User: The target is the bacterial twitching motility protein PilT, possibly just one domain of it.

Target sequence: MNGNRYLLDTNAIIALLRGNQQVLQQLQTSEWLGISIISQLEFLSFSGLSENDREVFDQFLERVEVIGLDPSQGDLIELAIQLRQQSRLPLPDVIIAATAMHANAALITADQELQTIQALMVVAFVP

Starting nanobody: DVQLQASGGGSVQAGGSLRLSCVASQNFFNVNYMGWYRQVPGSQRERVALIILFLFFAAGSVEGRFTISRDNAKNSIYLQMNNLKPEDSAVYYCRAIGSSDYWGQGTQVTVSS

Backbone model:
Amino acid sequence: MNGNRYLLDTNAIIALLRGNQQVLQQLQTSEWLGISIISQLEFLSFSGLSENDREVFDQFLERVEVIGLDPSQGDLIELAIQLRQQSRLPLPDVIIAATAMHANAALITADQELQTIQALMVVAFVP
Amino acid sequence: DVQLQASGGGSVQAGGSLRLSCVASQNFFNVNYMGWYRQVPGSQRERVALIILFLFFAAGSVEGRFTISRDNAKNSIYLQMNNLKPEDSAVYYCRAIGSSDYWGQGTQVTVSS
């Protein structure tokens, strides 16, 4: 376990904001919280999102590190390329997983396919 | 089982203030998800303010006017409501999620113009 560094995927963010106890328990001792820019895009583009949920998410964004993609991030891009070539994962999932690996963080996810990636540190939860 | 008892509602003129209290029967210090919700008849409960771990959130409609806080020694959470408006009139419920999802019985807030 990478001692208290966590990256949340999109469903983990939703679960946290709705009181999922597994996610809450995992984050009690966190020293660093991050999300991929992909998760920001996915959350904010969901058509079923209430205005109240959006307002809370905007406040959440102020308190976590949002990691984007930049051509100068050669190591992150190379990780994403390798994952894409070695798996059938959708590109959004590849970017999220590579971001967690690059940030030296455990990925909090309920996605069973992401849980099978050997090089990725995963903390699973049930939504 | 944890029981939540909400209190502090009442009638107040617009511009006034109220402080809601919610007391838990036991074991409040392990609860890391708590908040205040409100409901107008015929509508769904809406989230007003929330504490998740050390993070504090408020709905946009009450931002700057309402403040949520907790006092673990008293097993309580509070909602300080300032500059009240008629549209704030509702039944206010406290909620805590720990081993289960616990709700208080609600307290009526009525704001007259």

Where is the site?

Expert: It is mostly helical, spanning target Leu16 to Gln28 and Asn52 to Val64, plus strand residue Leu33. All structures and binding effects here are computed, not measured. Numbering runs sequentially along each chain, without an antibody scheme.

User: Binder Ala58, in CDR2, hydrogen-bonds through its backbone to target Gln59. Which way does A58Y shift affinity?

Expert: Sharply upward, by prediction, so this mutant becomes the reference. The backbone bond persists, while binder Asn32 and Arg95 gain hydrogen bonds to target Gln28 and Arg18. Tyrosine may help indirectly, by settling the pose.

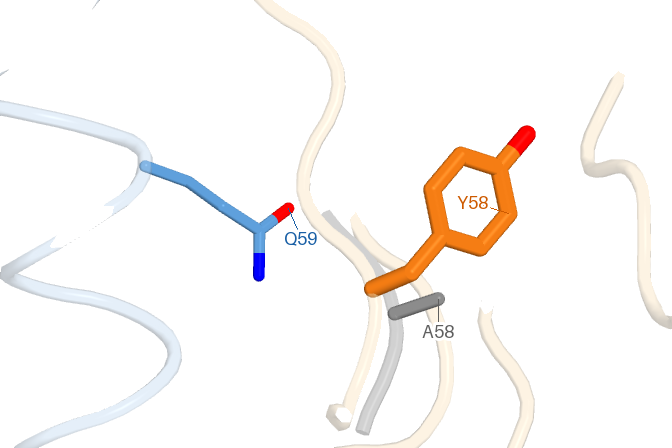
A58Y beside target Gln59, with the old side chain gray, the new orange and the target blue. Only one of the repeated predictions is pictured each time, with dashes for its possible hydrogen bonds; the text goes by what most predictions agree on, which may be fewer bonds.

User: Binder Ile52 rests against target Leu16 and Leu17. Does I52V outperform the reference?

Expert: No, predicted binding is on par, so isoleucine stays. Valine keeps only Leu16, but binder Phe57 picks up Leu17, perhaps compensating.

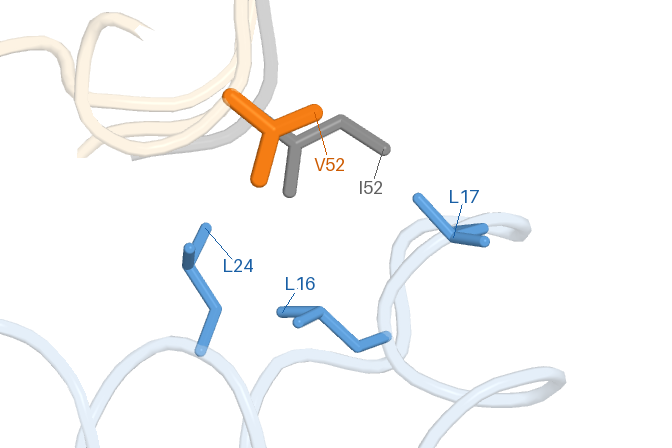
I52V with target Leu16, Leu17 and Leu24.

User: Binder Ile97, in CDR3, lies against target Gly19, Gln21 and Leu24. Would I97N hurt binding?

Expert: Yes, it's predicted to hurt badly. Asparagine hydrogen-bonds to Gly19 and Gln21 but leaves Leu24. Those bonds, which must compete with water, probably cannot repay the lost nonpolar packing.

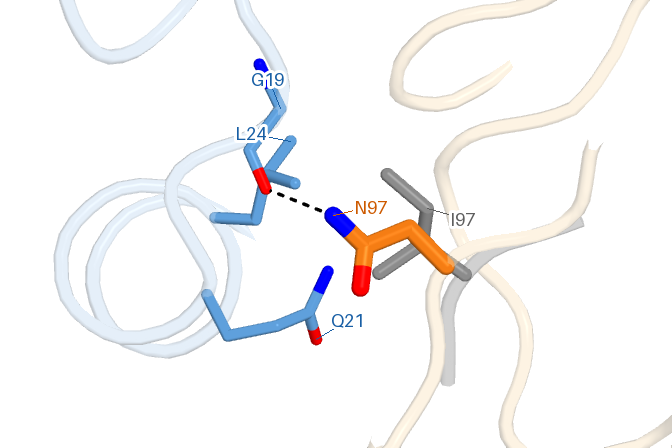
I97N with target Gly19, Gln21 and Leu24.

User: Back at binder Ile52, on target Leu16 and Leu17, would I52M bind less well?

Expert: Yes, far less well in the model, although methionine keeps both and reaches target Leu24. Since valine is tolerated, this spot may prefer a compact, branched side chain to a long, flexible one.

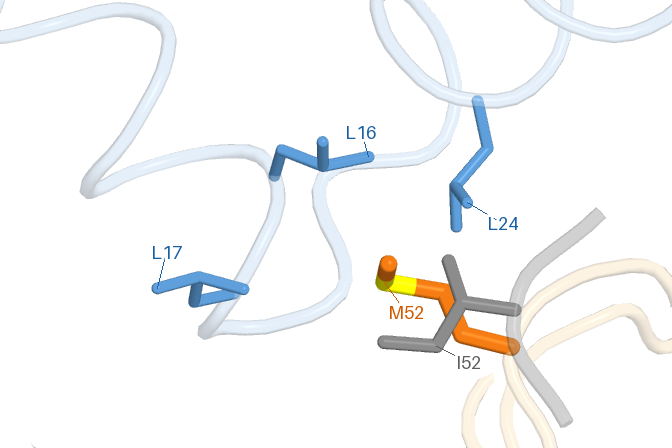
I52M with target Leu16, Leu17 and Leu24.

User: Binder Asn32, in CDR1, hydrogen-bonds to target Gln28. Predict how N32T shifts affinity.

Expert: In neither direction; affinity is likely unchanged, and asparagine stays. Threonine touches Gln28 without the bond, suggesting that bond is dispensable.

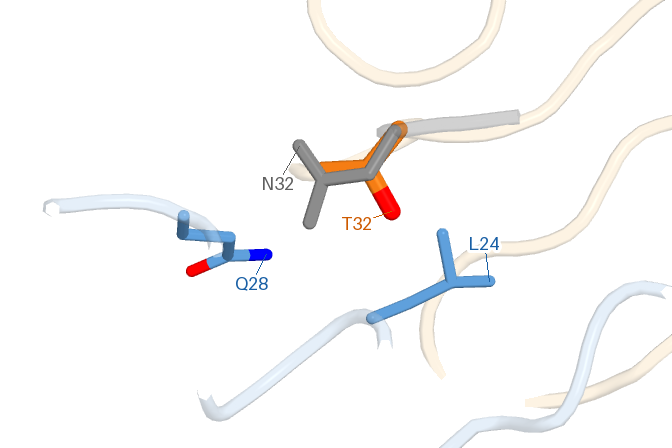
N32T with target Leu24 and Gln28.

User: Binder Tyr33 hydrogen-bonds to target Leu17's backbone and covers Leu17, Arg18, Gly19 and Leu24. Is Y33I an improvement?

Expert: No, it is predicted to underperform severely, and no reliable pose emerges. Isoleucine lacks both the broad ring and the hydroxyl, and either could matter.

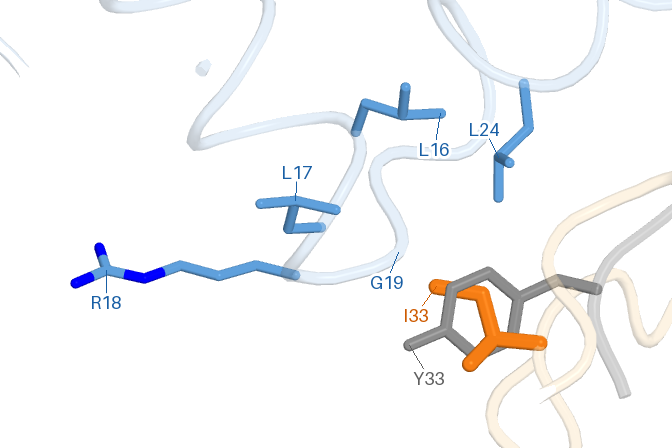
Y33I with target Leu16, Leu17, Arg18, Gly19 and Leu24.

User: Binder Phe57 sits on target Val56, Gln59 and Phe60. Would F57W weaken binding?

Expert: Yes, greatly, the prediction says. Tryptophan keeps Val56 and Gln59 and hydrogen-bonds to target Glu55's backbone, but loses Phe60. The larger ring probably fits this patch poorly.

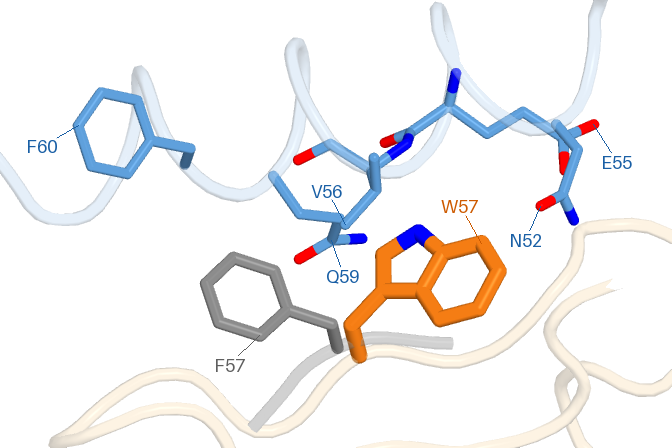
F57W with target Asn52, Glu55, Val56, Gln59 and Phe60.

User: Binder Asn30 only grazes target Gln28. Would the N30D mutant bind less well?

Expert: No, about as well by prediction, and the reference stands. Aspartate is equally peripheral, so its charge probably stays in water.

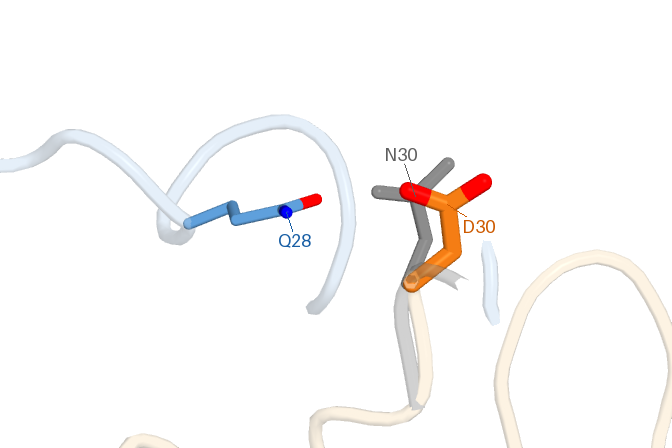
N30D beside target Gln28.

User: Which way does F57S move affinity, replacing the binder ring on target Val56, Gln59 and Phe60?

Expert: Downward; affinity likely drops. Serine hydrogen-bonds to Gln59 but gives up the packing, and binder Arg47 rearranges its contacts. A small polar group seems a poor cover for this largely greasy surface.

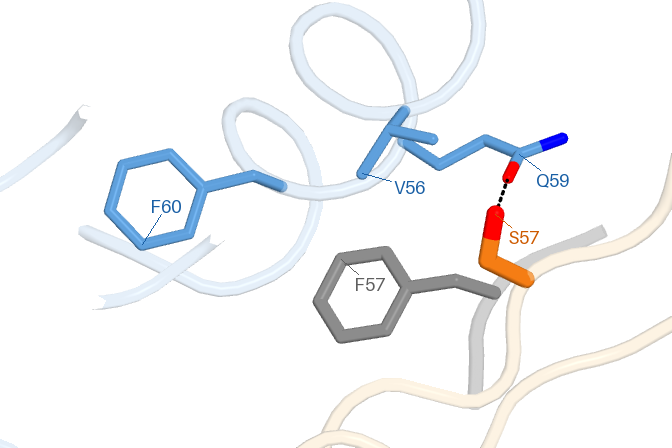
F57S with target Val56, Gln59 and Phe60.

User: Does N32F, at the binder asparagine bonded to target Gln28, beat the reference?

Expert: No, it underperforms in the model. The ring leans on Gln28, while binder Arg47 and Arg95 lose hydrogen bonds to the backbone of target Leu17 and Arg18. With threonine tolerated, bulk is the likelier problem.

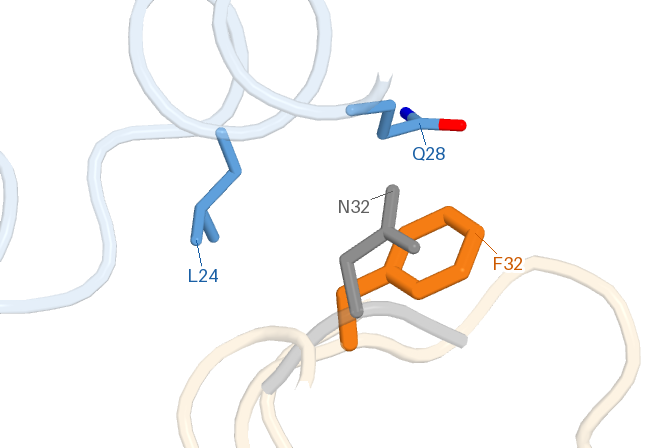
N32F with target Leu24 and Gln28.

User: Binder Tyr58 has its backbone bond to target Gln59. Would Y58S hurt?

Expert: Yes, it's predicted to hurt considerably. That bond survives, but binder Asn32 and Arg47 lose theirs to target Gln28 and Leu17. A hydroxyl on a short side chain apparently cannot replace tyrosine.

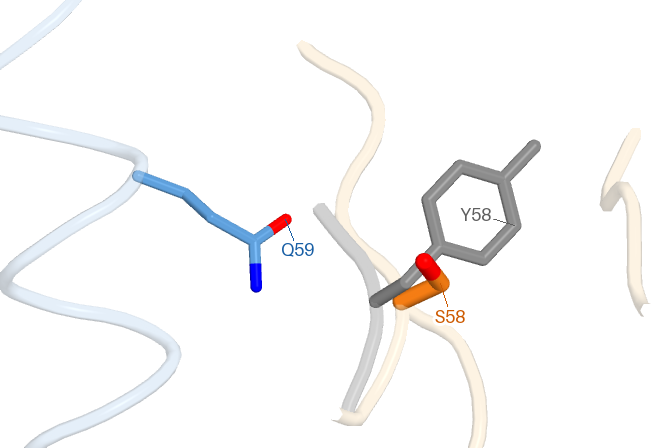
Y58S beside target Gln59.

User: Binder Leu53 nestles against target Leu24 and Leu27. Would L53I bind less well?

Expert: No, it is expected to bind better, and it becomes the reference, retaining A58Y. Isoleucine keeps both leucines and adds target Gln28. Binder Phe54 gains target Leu33 and Arg63, while binder Phe57 leaves target Phe60. Branching nearer the backbone may reseat CDR2 favorably.

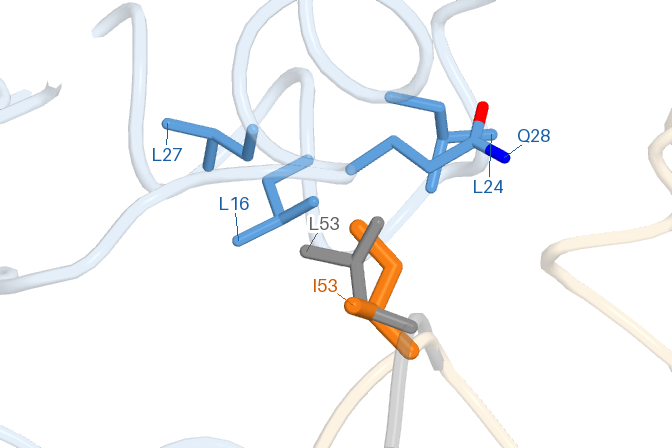
L53I with target Leu16, Leu24, Leu27 and Gln28.

User: Binder Phe28, in CDR1, has no lasting contact with the target. What does F28I do to affinity?

Expert: It likely drops steeply. Isoleucine makes no lasting contact either, yet binder Phe54 loses target Leu33 and Arg63. The ring may support the nanobody's loops from within.

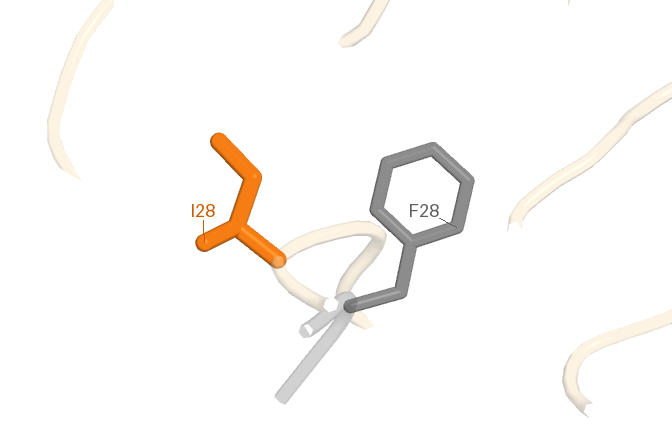
F28I, with no target residue near enough to draw.

User: Binder Gly98 just brushes target Gln21. Does G98S outperform the reference?

Expert: No, it falls far behind in the prediction. Serine also just brushes Gln21, and binder Phe54 loses the same partners. Local contacts don't explain this; CDR3 may need glycine's backbone freedom.

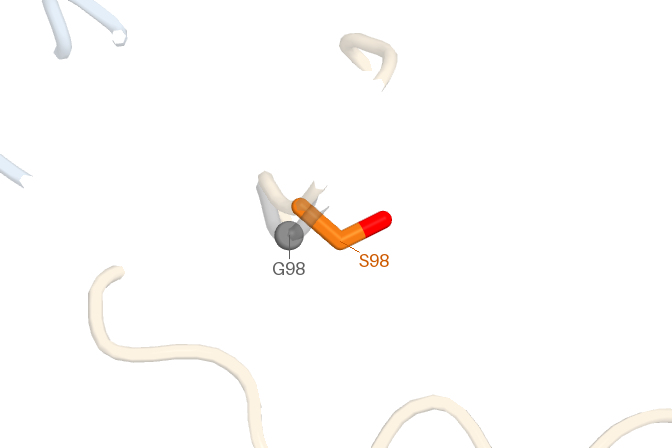
G98S, with no target residue near enough to draw.

User: Would Y58F hurt, at the binder tyrosine whose backbone bonds to target Gln59?

Expert: Yes, heavily, by prediction. The bond remains, but binder Phe54 again loses target Leu33 and Arg63. With alanine and serine also inferior, ring and hydroxyl both seem needed, though no direct contact shows why.

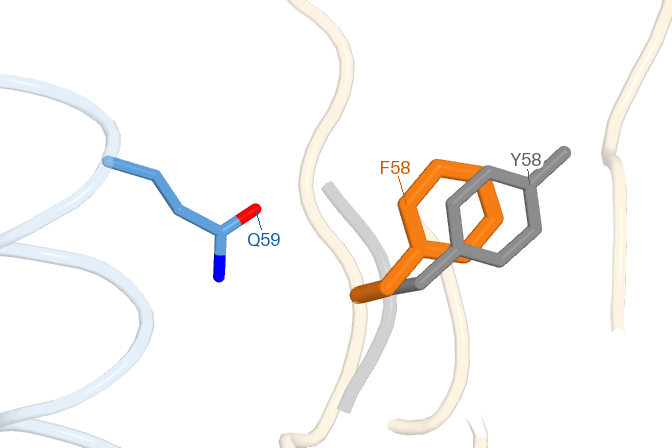
Y58F beside target Gln59.

User: Binder Phe57 now rests on target Glu55, Val56 and Gln59. Would F57S bind less well in this reference?

Expert: Yes, far less well as modelled, with no dependable pose. The ring's packing seems important even without target Phe60.

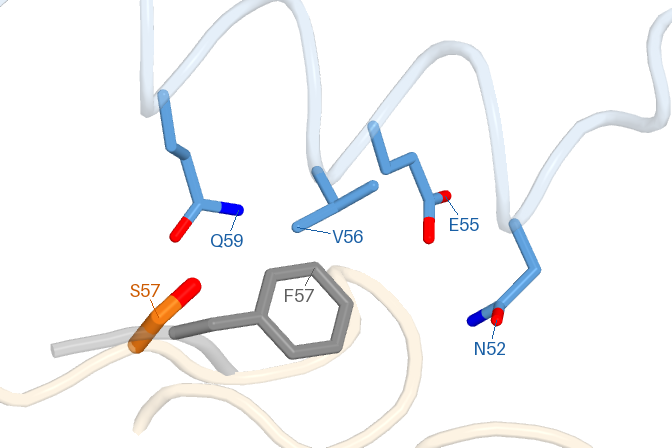
F57S laid onto the reference's pose, with target Asn52, Glu55, Val56 and Gln59.

User: Which design is best overall, and what does this target want?

Expert: A58Y/L53I, predicted to bind far better than the start, with moderate confidence in its interface.

Its sequence: DVQLQASGGGSVQAGGSLRLSCVASQNFFNVNYMGWYRQVPGSQRERVALIIIFLFFYAGSVEGRFTISRDNAKNSIYLQMNNLKPEDSAVYYCRAIGSSDYWGQGTQVTVSS

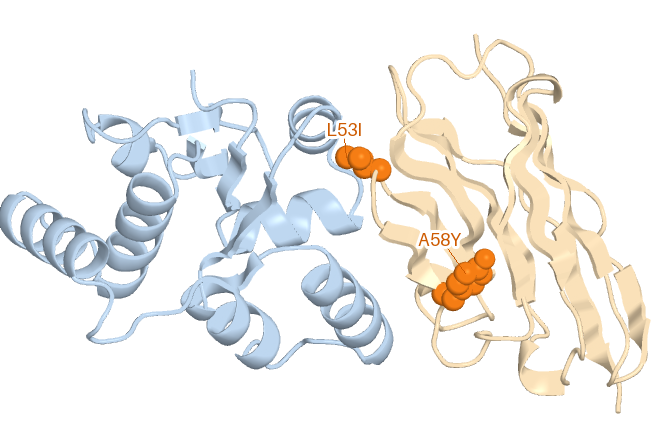
The final complex, target pale blue and binder pale orange, with the changed side chains as orange spheres.

The predictions favor well-fitted nonpolar side chains on the binder: Ile53 against target Leu24 and Leu27, Ile97 against target Gly19, Gln21 and Leu24, and Phe57 over target Val56 and Gln59. They favor binder tyrosines at 33, bonding to target Leu17's backbone, and at 58, beside target Gln59. Binder position 52 suits isoleucine or valine, while 30 and 32 tolerate the small polar replacements tried.

Binder Phe54 and Leu55 also cover target Phe60, and binder Arg47 forms a salt bridge with target Asp53, though no edit tests them.

The predictions argue against trading packing for hydrogen bonds at binder 57 or 97, against larger or longer side chains at 32, 52 or 57, and against treating binder Phe28 and Gly98 as expendable because they hardly meet the target.